Shaping a nanobody interface against an ABM domain

A surface rich in alanine and glycine poses a chemical problem: it offers few large side chains to grip, so a binder must fit closely against it while accommodating the polar groups nearby. The largely helical site considered here, on an ABM domain-containing protein from Actinomycetota, is such a surface. All structures and outcomes below are computed predictions, not measurements.

Target sequence: MAVIETHTFRLRAGADEEAFLQTDKLVQTAFIANQPGFVRRTTARGIDREWIVIVLWRSDADATAAAAVPHDSVAAFAGFTEAVATKRYTTLD

Starting nanobody: QVQLQESGGGLVQPGGSLRLSCAASGRTLKGHAMSWFRQAPGKEREFVAVAMWSLGKTFYADSVQGRFTVSRDDAKNTVYLQMNSLKPEDTAVYYCAILEGNYFETFKEYWGQGTQVTVSA

Folding the sequences together gives this model.
């Protein structure tokens, strides 16, 4: 079953949004696009420094496997964020 | 475990240059990023640059783009911040940090003690 994974967070105080967005693009192009079972990833800006990243995976196992892979771009991305919450949902379609 | 030691801070006149070093002890691992941050008196700590160790990519804050350059010496496990065309607003304590972890599960941050940079006439 395909899964949707959500990551909600705020940018840390003093974070540079442009550098964060460049780092987010590297997560997409250098890491997650190459992970088995990856389908789609979207980053959206909320209010009050809140953000969401939404990832569609072909399976729960694929999402879990990707979460275990260390990568420079992911570490850099994490350095911009705080108050991270991750949730996973099974698709009905 | 990773330990960090910064050096190279000091007093410099506007328009001058300074090179900071951040020496990391321990081993280099996949999933590491190295960052420079600075904190001026009475202000929040702010991002300066991030360098991705394996990818060889570096991003800068807008305020320093074109003036600051990150480089590294893999043999010495050291990252440098070359600061050119320094301005009084660059006065701050500069910190290096190593970030490690994987996709949103576990993150560890290792910080140096900081090195003072003062840009004054």

Residues are numbered sequentially along each chain, not by an antibody scheme. Each mutant is made from and compared with the current lead, initially the starting nanobody. Mutations are always in the binder.

1. A33S, in CDR1, scores far below the current lead. The original alanine rests against target A75 and A76, whereas the serine mutant cannot be placed reliably on the target. A hydroxyl may be costly to bury against two methyl groups, although there is no dependable structure to confirm this. Alanine stays.

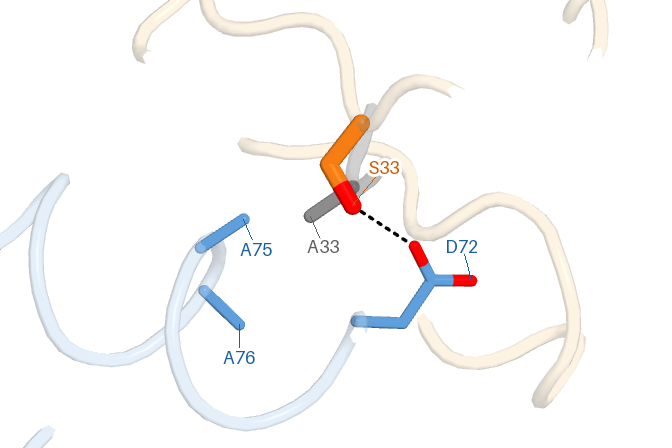
A33S beside target D72, A75 and A76, with the old side chain in gray, the new one in orange and target residues in blue. Dashes in these pictures mark polar contacts in a single prediction; the text goes by what most predictions agree on, which may be fewer bonds.

2. With G101A, in CDR3, the modelled interface improves greatly. Glycine only grazes target P70, H71 and A75, while alanine settles against V74 and A75. The added methyl group probably fills a small nonpolar space and may also steady the loop. Binder N102 loses its hydrogen bond to the backbone of target A67, apparently an affordable loss. This mutant becomes the current lead.

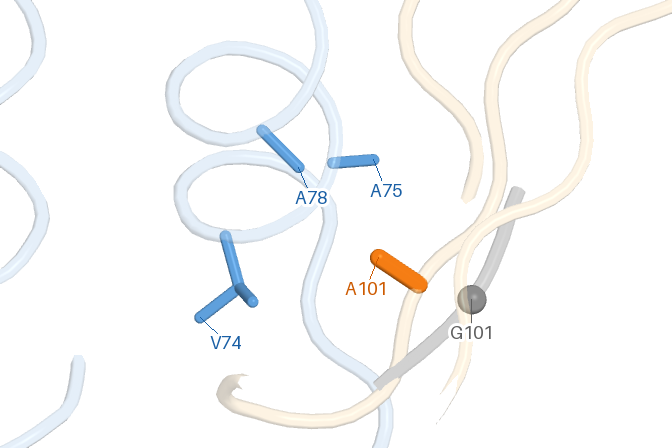
G101A with target V74, A75 and A78.

3. The CDR1 mutation H32N scores about level with the current lead. Histidine and asparagine both make only marginal contact with target D72, so little seems to depend on the choice. Binder N102 gains a contact with target P70 without evident benefit, and the lead is unchanged.

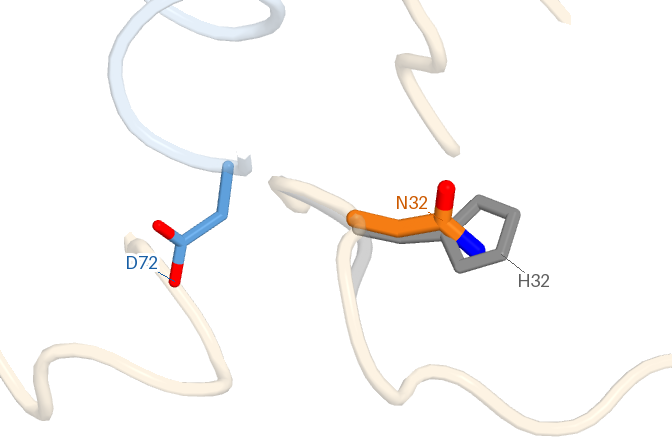
H32N with target D72.

4. N102R, in CDR3, leaves the score essentially unchanged. Asparagine lies against target A68 and V69, and the longer arginine keeps both and reaches P70. Extending over this target loop appears to add little, and the mutation is not kept.

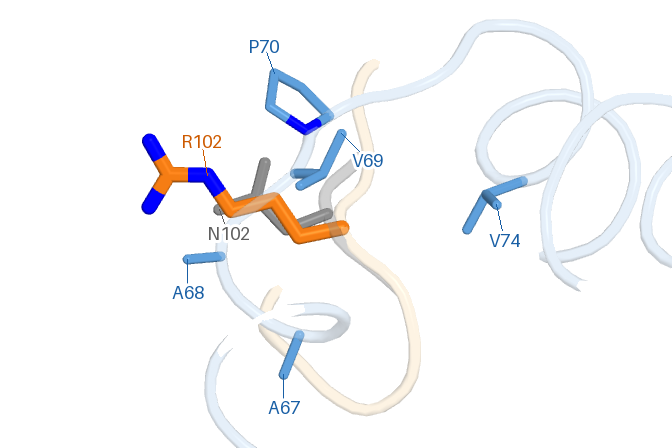
N102R with target A67, A68, V69, P70 and V74.

5. The modelled interface neither improves nor deteriorates with E105G, in CDR3. Glutamate touches target A67, while glycine has no consistent partner. An alanine offers no complementary charge to a carboxylate, which may be why this contact is dispensable. The lead retains E105.

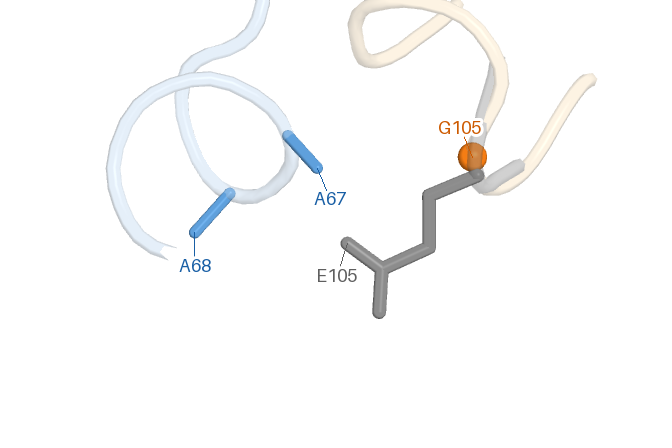
E105G with target A67 and A68.

6. F59Y, in CDR2, scores about the same as the current lead. Phenylalanine lies along a target helix at A19, Q22, T23 and L26, and tyrosine keeps all but A19. The ring common to both probably does the useful packing, with no net gain from the hydroxyl. Phenylalanine remains.

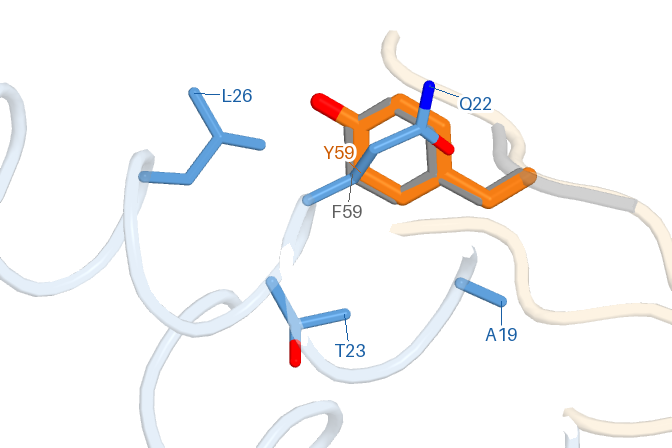
F59Y with target A19, Q22, T23 and L26.

7. With E109F, in CDR3, the modelled interface deteriorates sharply. Glutamate forms a salt bridge with target R12; phenylalanine cannot, and meets target G79 instead. The disturbance spreads: binder F47 loses its backbone hydrogen bond to target G14 and its contact with D16, binder A33 leaves target A76, and binder E44 approaches the like charge of target E82. The salt bridge may therefore help position the whole nanobody. E109 is retained.

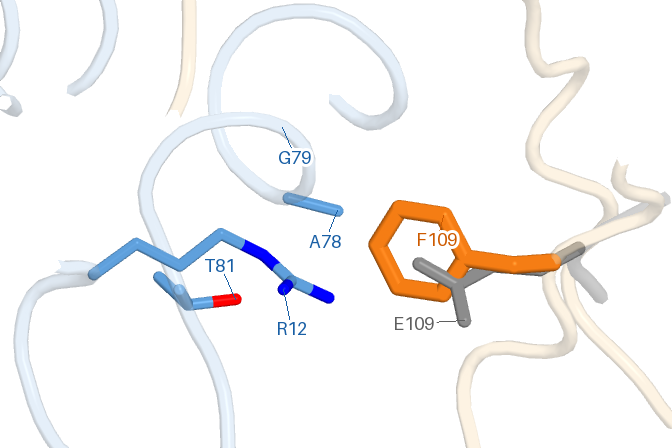
E109F with target R12, A78, G79 and T81, the old binder superimposed on the new pose.

8. L99F, also in CDR3, scores above the current lead. Leucine contacts target A75, whereas phenylalanine reaches R12 and G79. A flat ring plausibly suits both the long arginine side chain and the helix surface left open by glycine. Nearby, binder N102 gains target A67, while binder A101 and F107 lose their contacts with target A75 and G79, respectively. The new lead carries G101A and L99F.

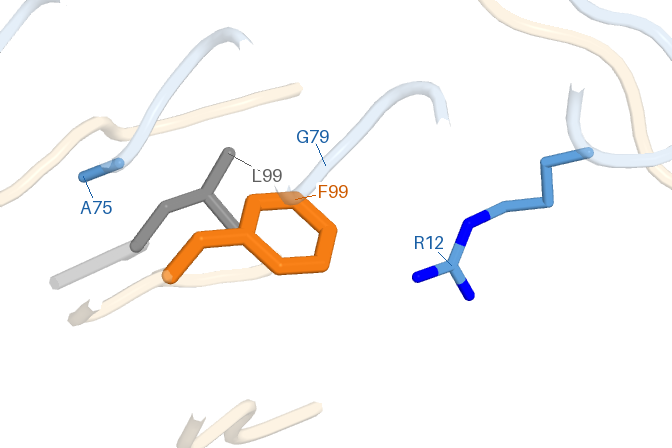
L99F with target R12, A75 and G79.

9. Repeated on this new lead, F59Y makes no appreciable difference. Tyrosine again keeps target Q22, T23 and L26 and gives up A19. The change in CDR3 does not seem to alter what this CDR2 position needs, and F59 stays.

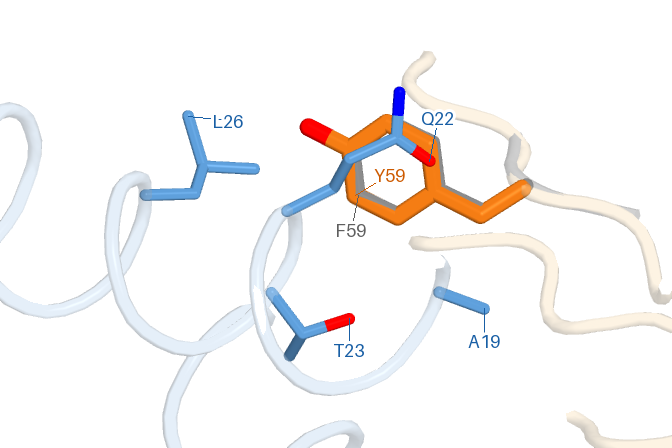
F59Y alongside target A19, Q22, T23 and L26.

10. F59H in CDR2 and F104I in CDR3 together score on a par with the current lead. Histidine retains target A19, Q22 and T23 but loses L26. At binder position 104, phenylalanine lies against target strand residues E5, H7 and T86; isoleucine touches A67 and T86 and makes a backbone hydrogen bond to T86. Binder Y103 now reaches target H7. The mutations may each be neutral or may offset one another, and neither is kept.

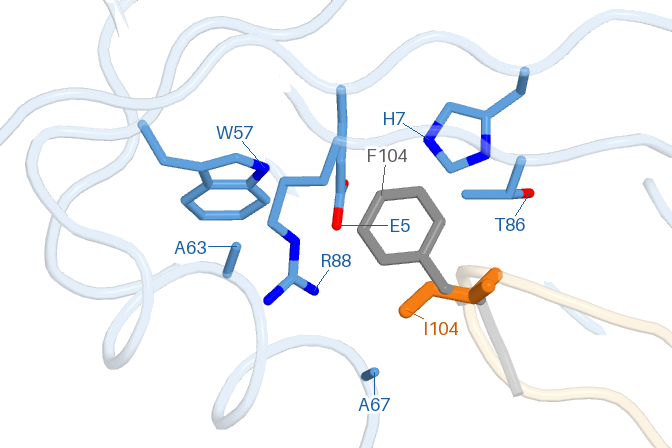
F104I with target E5, H7, W57, A63, A67, T86 and R88.

11. When H32N in CDR1 is combined with F104G in CDR3, the modelled interface improves. Binder residue 32 still only brushes target D72 and A75. Glycine gives up the ring's contacts with target E5, H7 and T86, but its backbone hydrogen bonds to T86, and binder Y103 gains target H7. Since H32N alone is neutral on an earlier lead, F104G is the likelier cause, though it is not tested alone. The isoleucine mutant gains the same interactions without scoring higher, so they are not a full explanation; glycine's flexibility may let the loop make them with less strain. Both mutations join the lead.

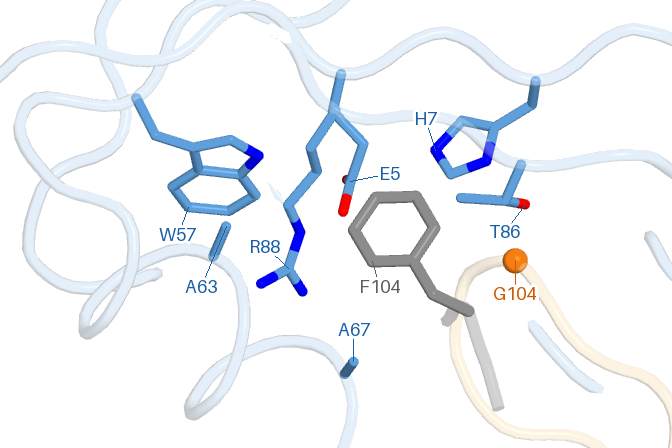
F104G with target E5, H7, W57, A63, A67, T86 and R88.

12. The score holds roughly steady with K57Q in CDR2 plus Y103L in CDR3. Glutamine, like lysine, leans on target L26. Tyrosine contacts target H7, V27, F31, I32, V55 and V74 and hydrogen bonds to R41, whereas leucine touches only F31, I32 and A66. Binder N102 also loses target A68. The contacts do not explain why so much can be lost at so little cost, unless covering target F31 and I32 is what matters most. Neither mutation is adopted.

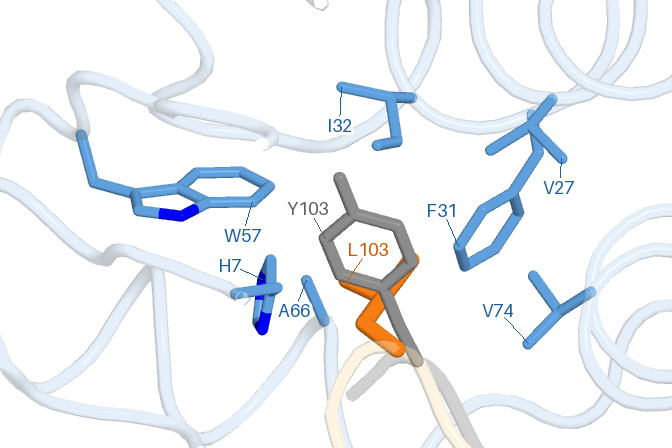
Y103L with target H7, V27, F31, I32, W57, A66 and V74.

13. A mutant bearing L29F in CDR1 and the CDR3 reversion G104F scores far below the current lead. Neither residue at binder position 29 engages the target consistently. The restored ring at 104 touches target E5, H7, A67 and T86, but the backbone hydrogen bond to T86 disappears. Binder A33, F99 and N102 also lose target A75, A78 and A68, respectively. This fits the idea that glycine lets the loop sit better, although an indirect effect of L29F cannot be excluded. Both mutations are discarded.

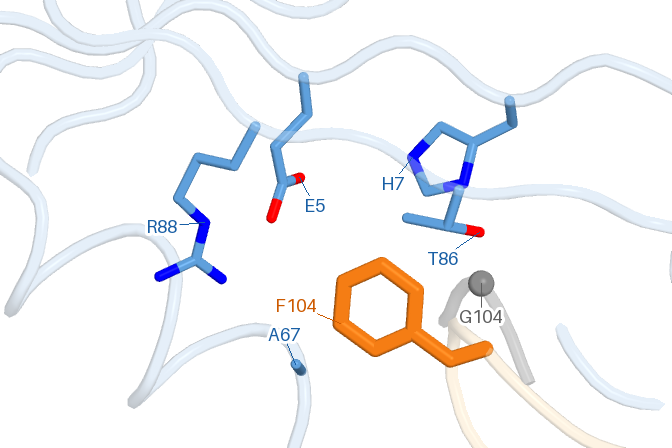
G104F with target E5, H7, A67, T86 and R88.

14. With S54P in CDR2 and F99Y in CDR3, the modelled interface deteriorates greatly. Proline still touches target D72, but it has no amide hydrogen, and serine's backbone hydrogen bond to that residue is lost. Tyrosine keeps target G79 while trading R12 and A78 for A75. Binder Y103 switches its hydrogen bond from target R41 to H7 and leaves V55, and binder N102 no longer packs against target A67. Either mutation could be responsible, and the lead takes neither.

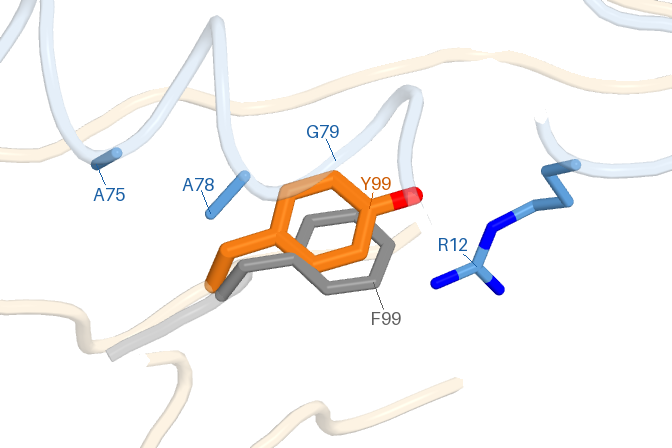
F99Y with target R12, A75, A78 and G79.

15. N102G, in CDR3, roughly matches the current lead. Asparagine contacts target A67 and A68 and hydrogen bonds to the A67 backbone, while glycine merely skims A67 and V74. Such a bond may be worth little more than the bonds to water that it replaces. The lead keeps N102.

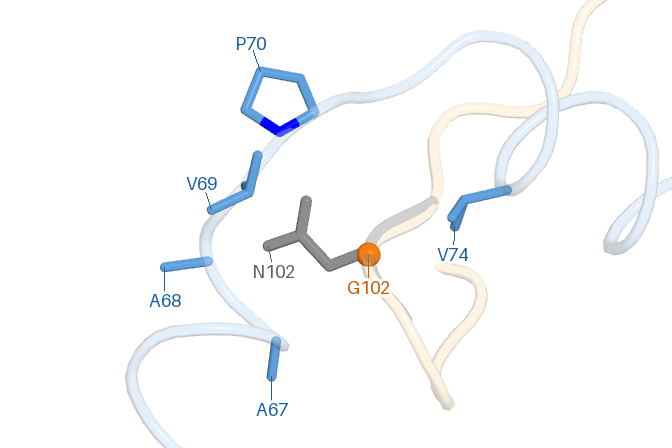
N102G with target A67, A68, V69, P70 and V74.

16. Pairing G31Y in CDR1 with K57R in CDR2 has little effect on the score. Glycine makes glancing contact with target H71 and D72, and even the much larger tyrosine scarcely reaches D72. Arginine preserves both lysine's charge and its contact with target L26. The interface seems to gain nothing new, and the pair is set aside.

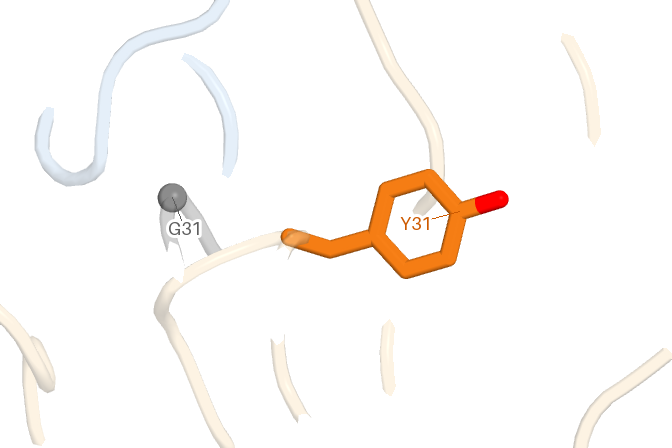
G31Y with the old binder superimposed on the new pose and no target residue near enough to be drawn.

17. G31H in CDR1 with N102L in CDR3 scores close to the current lead. Histidine rests on target P70 and H71, a fuller contact than glycine makes. Leucine keeps target A68 and exchanges A67, including the hydrogen bond, for P70. Around target D72, binder N32 and S54 gain hydrogen bonds, while binder L55 loses one and touches target S73. These rearrangements bring no net advantage, so the lead stands.

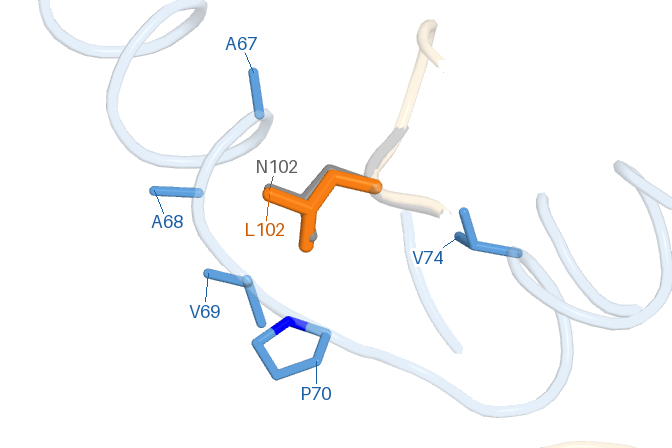
N102L with target A67, A68, V69, P70 and V74.

18. M52H, in CDR2, scores far below the current lead. Methionine spans two target helices, touching L26 on one and D72, S73 and A76 on the other. Histidine keeps L26 and S73 and adds T23, but loses D72 and A76. Binder F99 also parts from target R12 and A78, and new contacts by binder S54, L55 and F107 do not compensate. A flexible, nonpolar chain probably fits between these helices better than a rigid, polar ring. Methionine stays.

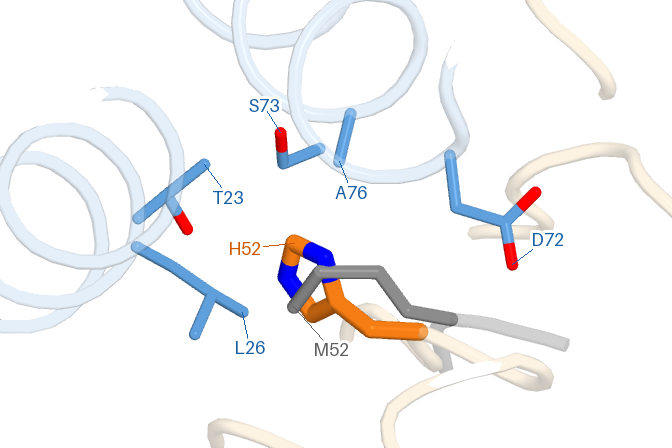
M52H with target T23, L26, D72, S73 and A76.

The best design overall is mutant 11, which carries H32N, L99F, G101A and F104G. It scores far above the starting nanobody, and its interface is predicted with confidence.

Final nanobody: QVQLQESGGGLVQPGGSLRLSCAASGRTLKGNAMSWFRQAPGKEREFVAVAMWSLGKTFYADSVQGRFTVSRDDAKNTVYLQMNSLKPEDTAVYYCAIFEANYGETFKEYWGQGTQVTVSA

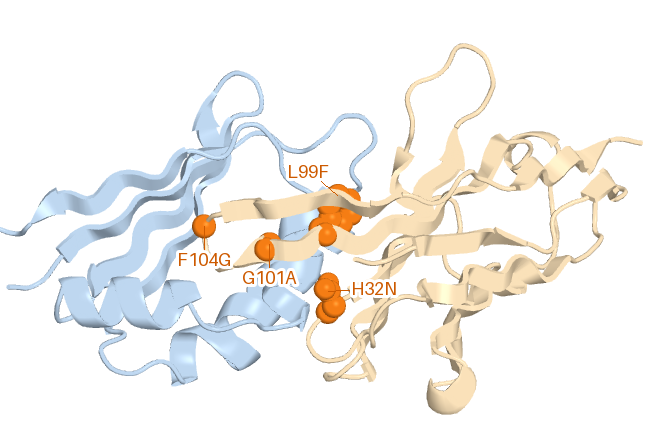
The final complex, with the target in pale blue, the binder in pale orange and the side chains that differ from the start as orange spheres.

Against the target's helices, the predictions favor closely fitted nonpolar side chains: alanine at binder position 33 against target A75 and A76, methionine at 52 between target L26 and A76, and phenylalanine at 99 against target R12, A78 and G79. They also favor alanine over glycine at binder position 101, although its initial contacts do not all persist. At binder position 104, they appear to prefer glycine, with its backbone bonded to target T86.

Polar interactions surround this packing. The favored model pairs binder E109 with target R12, directs the backbone of binder residues 53 to 55 toward target D72, and joins the backbones of binder F47 and target G14. Binder positions 31, 32, 57, 59, 102, 103 and 105 tolerate the substitutions tried, some only tested in pairs, though every variant retains a ring at 59 and a sizeable hydrophobic group at 103.

The predictions argue against polar replacements such as serine at binder position 33 or histidine at 52, and against exchanging the carboxylate at 109 for a nonpolar ring. They also disfavor S54P with F99Y and L29F with G104F, without separating the members of either pair. On this target, they reward close nonpolar fit with the salt bridge intact, and give little for extra contacts at the edge of the site.